Researcher: The target is a PTS EIIB type-1 domain-containing protein.

Target sequence: MPCDTATSRRRLVTQIAECEIDAGASSPEMKVTDMDKAAQILAGLGGADNIDDIEACITRLRVEVGDDALVDEQALTAAGAFGVMVQGSAVQVVVGPEADNLVDDIEDLMG

Starting minibinder: GTFIFPPELLAVFAAKVNEKFPEITPVTAYIDPDVDPNTIIVIDKDGTKYEVDDNLDSYRKID

This is the structural model for those sequences.
Amino acid sequence: MPCDTATSRRRLVTQIAECEIDAGASSPEMKVTDMDKAAQILAGLGGADNIDDIEACITRLRVEVGDDALVDEQALTAAGAFGVMVQGSAVQVVVGPEADNLVDDIEDLMG
Amino acid sequence: GTFIFPPELLAVFAAKVNEKFPEITPVTAYIDPDVDPNTIIVIDKDGTKYEVDDNLDSYRKID
């Protein structure tokens, strides 16, 4: 009777598992890059604890920070900012027309 | 330091300005944070200079 030895199937399963660790050329998580930009900007502003207020203008974020020494202009530029303007605790990050979307994403990351 | 809008940013900003204020066709835009960081200076195709509010609520012609 017993064909309860699916032994040949076990070999196929083992080979399939090895194929799963072989990374394919397709990696389609394109939406993650938008949240990565918001996270990078948040980190460059000194993190959520450093932000007293954040708001979008047409092309830029207007941010009030607690400690402007925590603001990393180089990190903000690396995140895709066209420019950074710091005037005391008032920080403006020029991000372009996606400013509204970025503020929404940053606020989501802050909780 | 004056921040001059790069071409990518200028194209999108100019489209938004022209949509809100059809009489303005920006060919250059910049911010001078040393003078007023909350105002964008726009130069029209006719050479007319405008101060445009950062939220596109209003504008005024300047020299």

Modeller: All structures and binding outcomes here are computed predictions, not measurements.

Researcher: What happens with the binder mutations F13→Y, K20→R and N55→H?

Modeller: Predicted affinity is about the same, so the starting design remains the incumbent. In the binder's first helix, F13 rests against target I58 and T59, while tyrosine keeps only I58. Binder position 20 has no lasting contact either way, and loop position 55 only grazes the target.

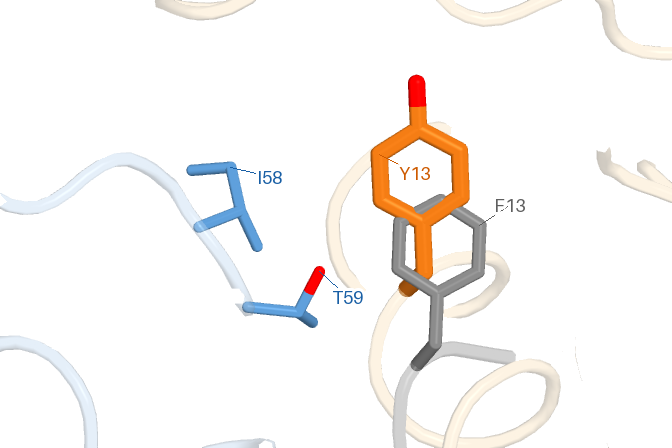
F13→Y beside target I58 and T59, with the old side chain gray, the new one orange and target residues blue. The close-ups each come from a single predicted structure, whose polar contacts are dashed; the discussion ignores those that don't recur across predictions.

Researcher: And K16→M, N38→L and I40→N?

Modeller: Predicted affinity increases, and all three carry forward. Helix position 16 moves from target P97 to I58, a natural partner for nonpolar methionine. Loop residue N38 only brushes target R60 and Q92, whereas leucine lies against R62, possibly using arginine's hydrocarbon stretch. Strand position 40 shifts its faint contact from target T59 to R60. Better packing may explain the gain, but no mutation is isolated.

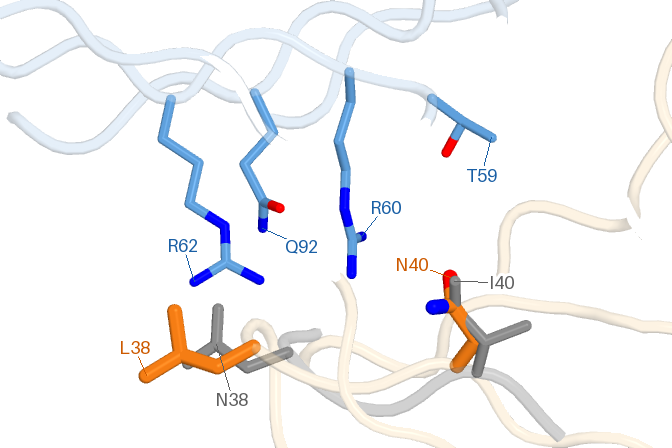
N38→L and I40→N with target T59, R60, R62 and Q92.

Researcher: How about T2→I, T39→A and N55→S?

Modeller: Predicted affinity holds level, and the incumbent stays. Strand position 39 loses its backbone hydrogen bond to target R60, with no evident net cost. Binder position 2 still lacks a stable contact, and 55 remains marginal near target I58.

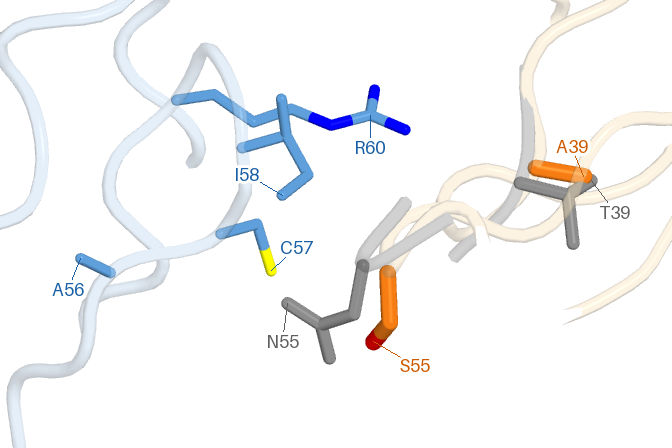
T39→A and N55→S with target A56, C57, I58 and R60.

Researcher: What do F3→I, L9→I and L38→W do?

Modeller: They leave predicted affinity essentially unchanged and are not kept. At loop position 3, isoleucine retains target F82, G83 and V94 and adds M85. Helix position 9 keeps target F82 but exchanges T59 for G96 and P97. Binder W38 keeps target R62, adding Q92 and a backbone hydrogen bond to R60. Extra contacts need not improve a design.

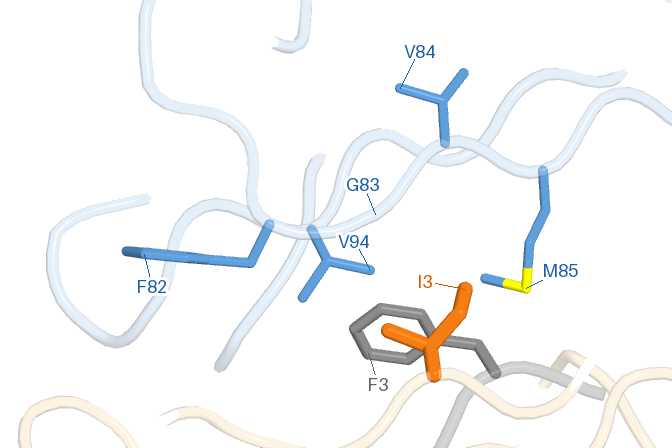
F3→I with target F82, G83, V84, M85 and V94.

Researcher: What about V12→N, F13→W, I31→L and D54→K?

Modeller: Predicted affinity decreases sharply, with no reliable binding pose. In the incumbent, V12 meets target P97, F13 meets T59, and I31 meets R60 and M85. Binder loop residue D54 forms a salt bridge with target R60 and a backbone hydrogen bond with I58. Lysine would put positive charge beside that arginine, a plausible cause, though the other mutations may contribute.

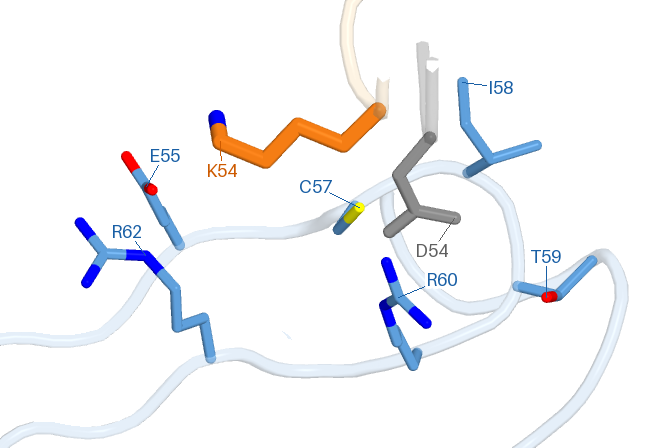
D54→K with target E55, C57, I58, T59, R60 and R62.

Researcher: This round has G1→S, F13→Y and T39→A.

Modeller: Predicted affinity increases, making this the incumbent. The contacts do not explain why: binder position 1 has no persistent partner, 13 still rests on target T59, and 39 keeps its bond to target R60 this time. That bond uses the backbone, so alanine can supply it. F13→Y and T39→A each appear in an earlier neutral round, so the combination or S1 may matter.

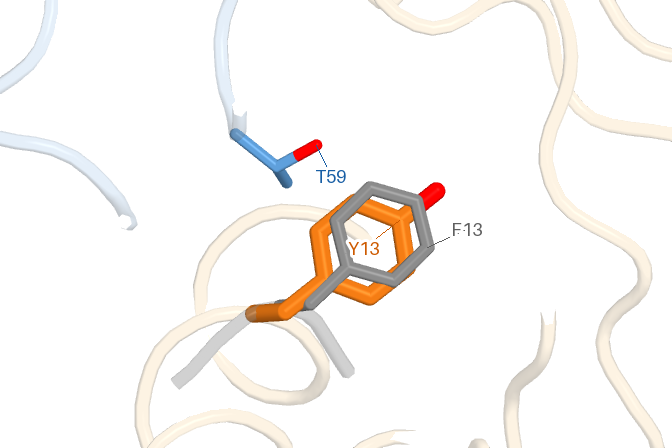
F13→Y beside target T59.

Researcher: And T2→I, F21→Y and S58→T in the binder?

Modeller: These increase predicted affinity and are kept. Loop positions 2 and 21 and strand position 58 have no stable target contact before or after. Elsewhere, binder L38 gains a backbone hydrogen bond to target R62, so the effect may be indirect.

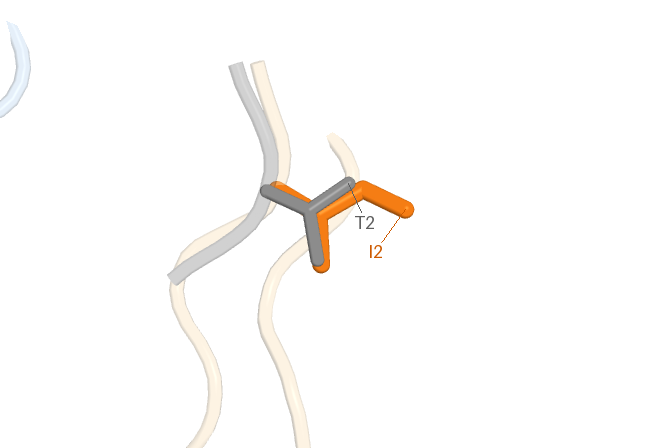
T2→I, with no target residue close enough to draw.

Researcher: What comes of F5→Y, L38→F and N40→S?

Modeller: A large decrease in predicted affinity. Binder loop residue F5 sits against target T59, which tyrosine hardly reaches. F38 stays against target R62 but loses the backbone bond, while S40 preserves N40's hydrogen bond to target R60. Binder D54 also loses hydrogen bonds to the backbone of target I58 and T59. Those losses may outweigh its new salt bridge with target R62 and added packing by binder L9 and Y13.

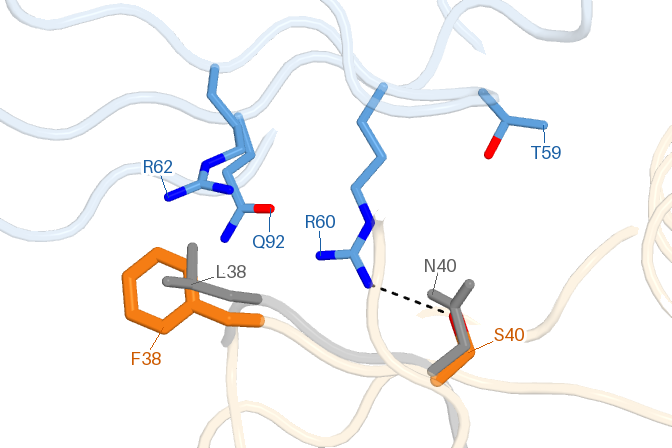
L38→F and N40→S with target T59, R60, R62 and Q92.

Researcher: How do F5→H, P6→W and E8→P fare?

Modeller: Predicted affinity decreases steeply, and the binder cannot be placed with confidence. The incumbent's F5 contacts target T59, while its P6 and E8 lie against target F82. Tryptophan might crowd that patch, proline might disturb the first helix, and histidine is more polar than phenylalanine, but these effects cannot be separated.

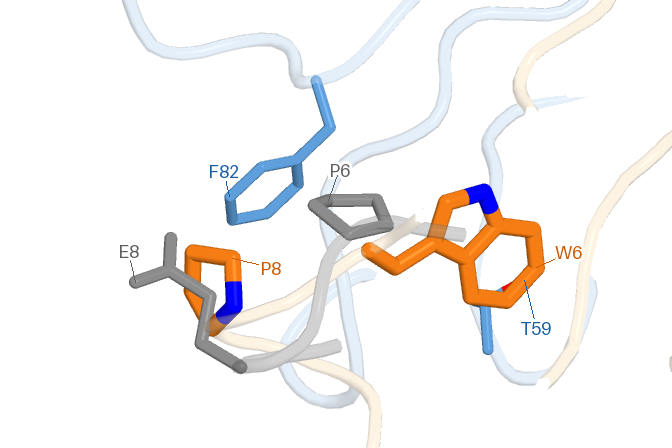
P6→W and E8→P with target T59 and F82.

Researcher: What about S1→K, F3→Y, L38→D and L56→G?

Modeller: Predicted affinity decreases greatly, without a trustworthy pose. Among these binder loop residues, S1 only skims target M85, but F3 covers target F82, G83 and V94, L38 engages R62, and L56 meets I58. Adding a hydroxyl at a nonpolar patch while removing both leucine side chains could undermine packing in several places.

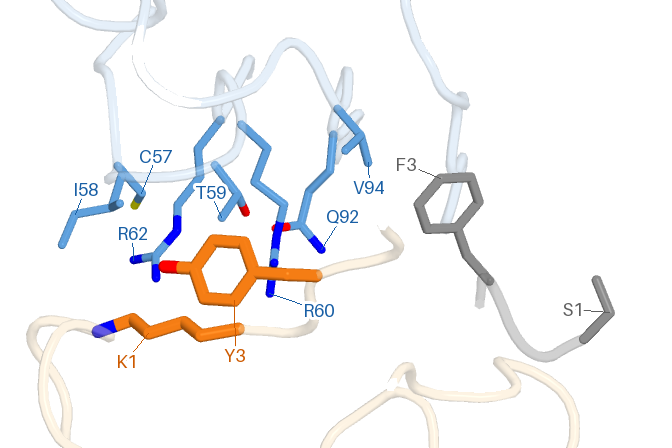
F3→Y and S1→K, laid onto the earlier design's pose, with target C57, I58, T59, R60, R62, Q92 and V94.

Researcher: And I31→M, P33→N and A39→D?

Modeller: There is a large decrease in predicted affinity. Loop position 31 keeps target R60 and M85 and adds V94, and position 33 keeps target M85 while gaining hydrogen bonds to V86 and Q87. However, binder position 39 loses its backbone bond to target R60, and binder P37 loses its bonds to R60 and Q92. Binder L38 shifts its packing from target R62 to Q92 and bonds to R60. The new contacts apparently cannot replace the original backbone arrangement.

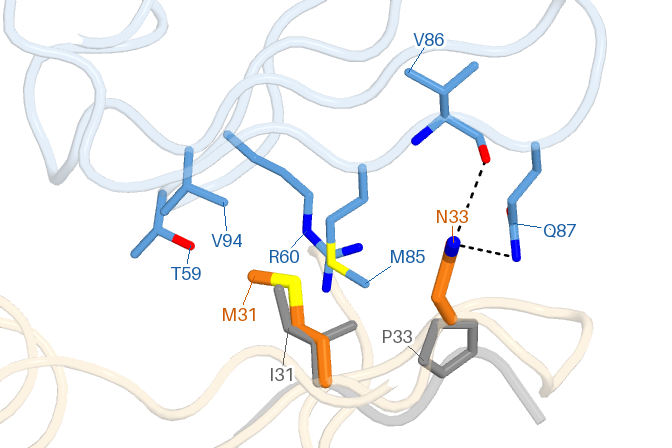
I31→M and P33→N with target T59, R60, M85, V86, Q87 and V94.

Researcher: This round brings M16→L, L38→E and L56→I.

Modeller: Predicted affinity decreases, so the incumbent stands. Binder L16 scarcely reaches target I58, where methionine packs, although position 56 keeps its contact there. E38 gains a salt bridge to target R62 but loses the backbone bond, and binder D54 loses its backbone pairing with target I58. Complementary charge does not rescue this combination.

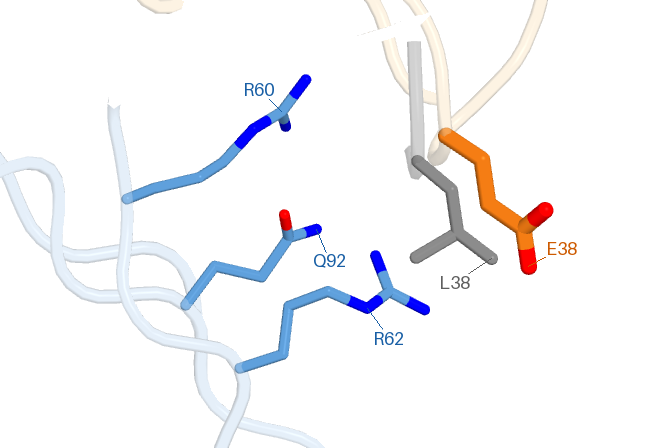
L38→E with target R60, R62 and Q92.

Researcher: What follows from F5→A, L9→I and A39→G?

Modeller: Predicted affinity decreases sharply, and no dependable pose emerges. In the incumbent, these positions contact target T59, F82 and R60, respectively. Alanine removes an aromatic ring, and glycine may loosen the strand. Both are likelier causes than L9→I, which is tolerated in the fourth round.

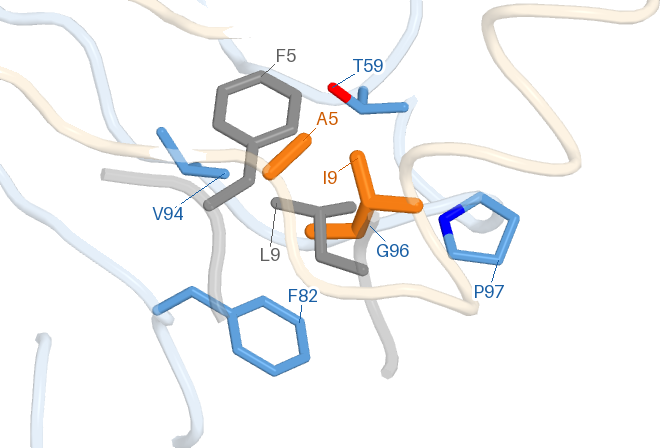
L9→I and F5→A with target T59, F82, V94, G96 and P97.

Researcher: How about F3→L, E8→R, N55→Q and L56→M?

Modeller: Together they greatly decrease predicted affinity. Binder L3 keeps target G83 and V94 and adds M85, but both positions 3 and 8 let go of target F82. Binder M56 only grazes target I58, though Y13 now packs there, and position 55 remains peripheral. Uncovering F82 may be costly, since the tolerated isoleucine at position 3 keeps that contact.

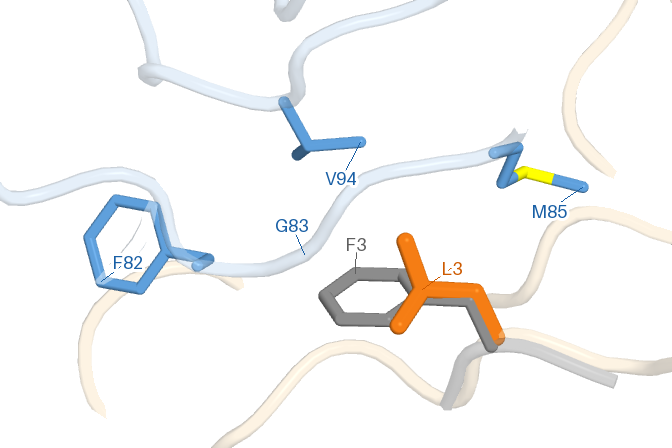
F3→L with target F82, G83, M85 and V94.

Researcher: And E8→V, L9→I and N40→P?

Modeller: Predicted affinity decreases by a wide margin, leaving the pose uncertain. The incumbent's E8 and L9 lean on target F82, and its N40 hydrogen-bonds to target R60. Proline lacks both a polar side chain and a backbone NH, so it could remove that bond and distort the strand. Valine and isoleucine may also suit the helix less well.

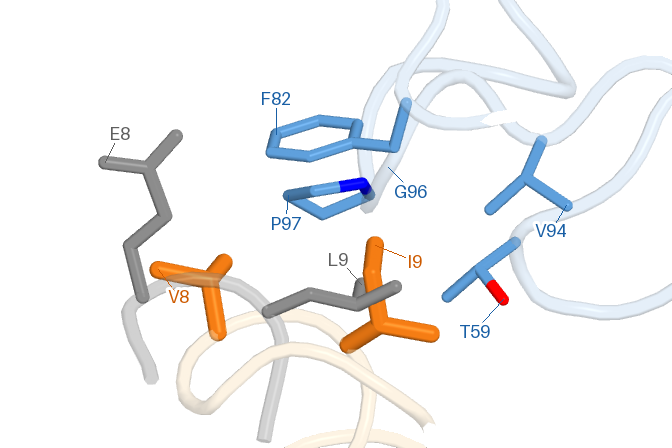
L9→I and E8→V with target T59, F82, V94, G96 and P97.

Researcher: What happens with T28→K, D36→N, N55→S and K61→R?

Modeller: Predicted affinity increases, and all four are kept. Binder strand positions 28 and 61 and loop position 36 have no lasting contact before or after. Position 55 goes from brushing target A56, C57 and I58 to brushing only I58. Binder L38 loses its backbone bond to target R62, and binder L56 its packing on I58, so the contacts do not explain the gain.

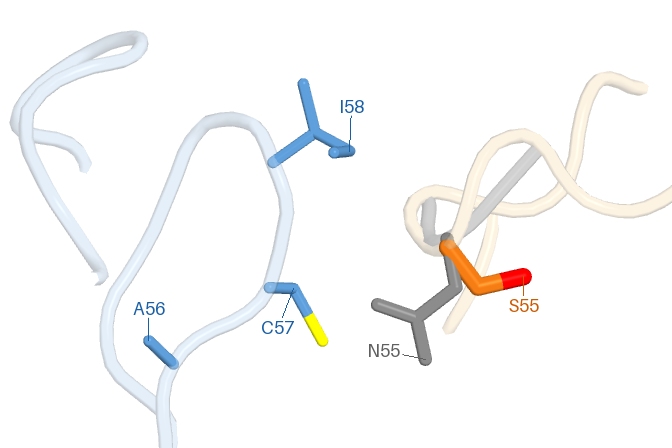
N55→S with target A56, C57 and I58.

Researcher: Which design is best overall?

Modeller: This last incumbent, whose predicted affinity is far above the starting design's. It combines the mutations from rounds two, six, seven and sixteen.

Final sequence: SIFIFPPELLAVYAAMVNEKYPEITPVKAYIDPDVNPLANIVIDKDGTKYEVDDSLDTYRRID

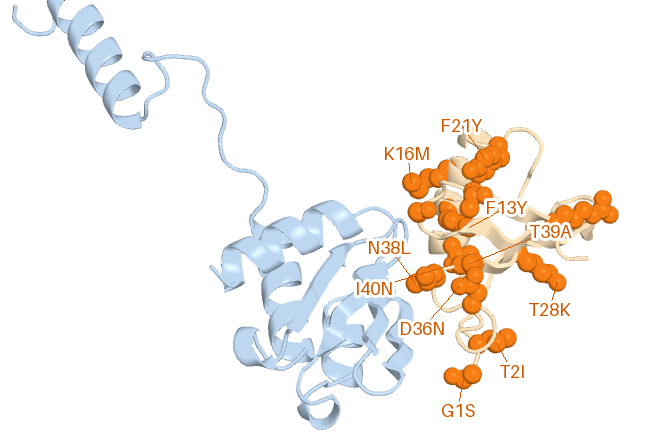
The final complex, with the target pale blue, the binder pale orange and side chains that differ from the start as orange spheres.

Researcher: What does this target want from a binder?

Modeller: The predictions favor mostly nonpolar cover for target F82 and its neighbours, supplied by binder F3, P6 and L9, with E8 alongside. They also favor aromatics at binder positions 5 and 13 against target T59, and hydrophobic V12 and M16 against P97, with methionine reaching I58 too. Binder I31 and P33 cover target M85.

Around target R60, the favored design uses backbone hydrogen bonds from binder P37 and A39, a polar side chain at 40, and leucine at 38 against target R62. Binder D54 supplies the negative charge for target R60 and hydrogen-bonds to the backbone of I58 and T59.

The predictions disfavor combinations that reverse that charge, uncover target F82, replace binder F5, or put glycine or aspartate at 39 or proline at 40. An added salt bridge seems a poor trade for established backbone bonds. Because every round changes several residues, each of these preferences remains an inference.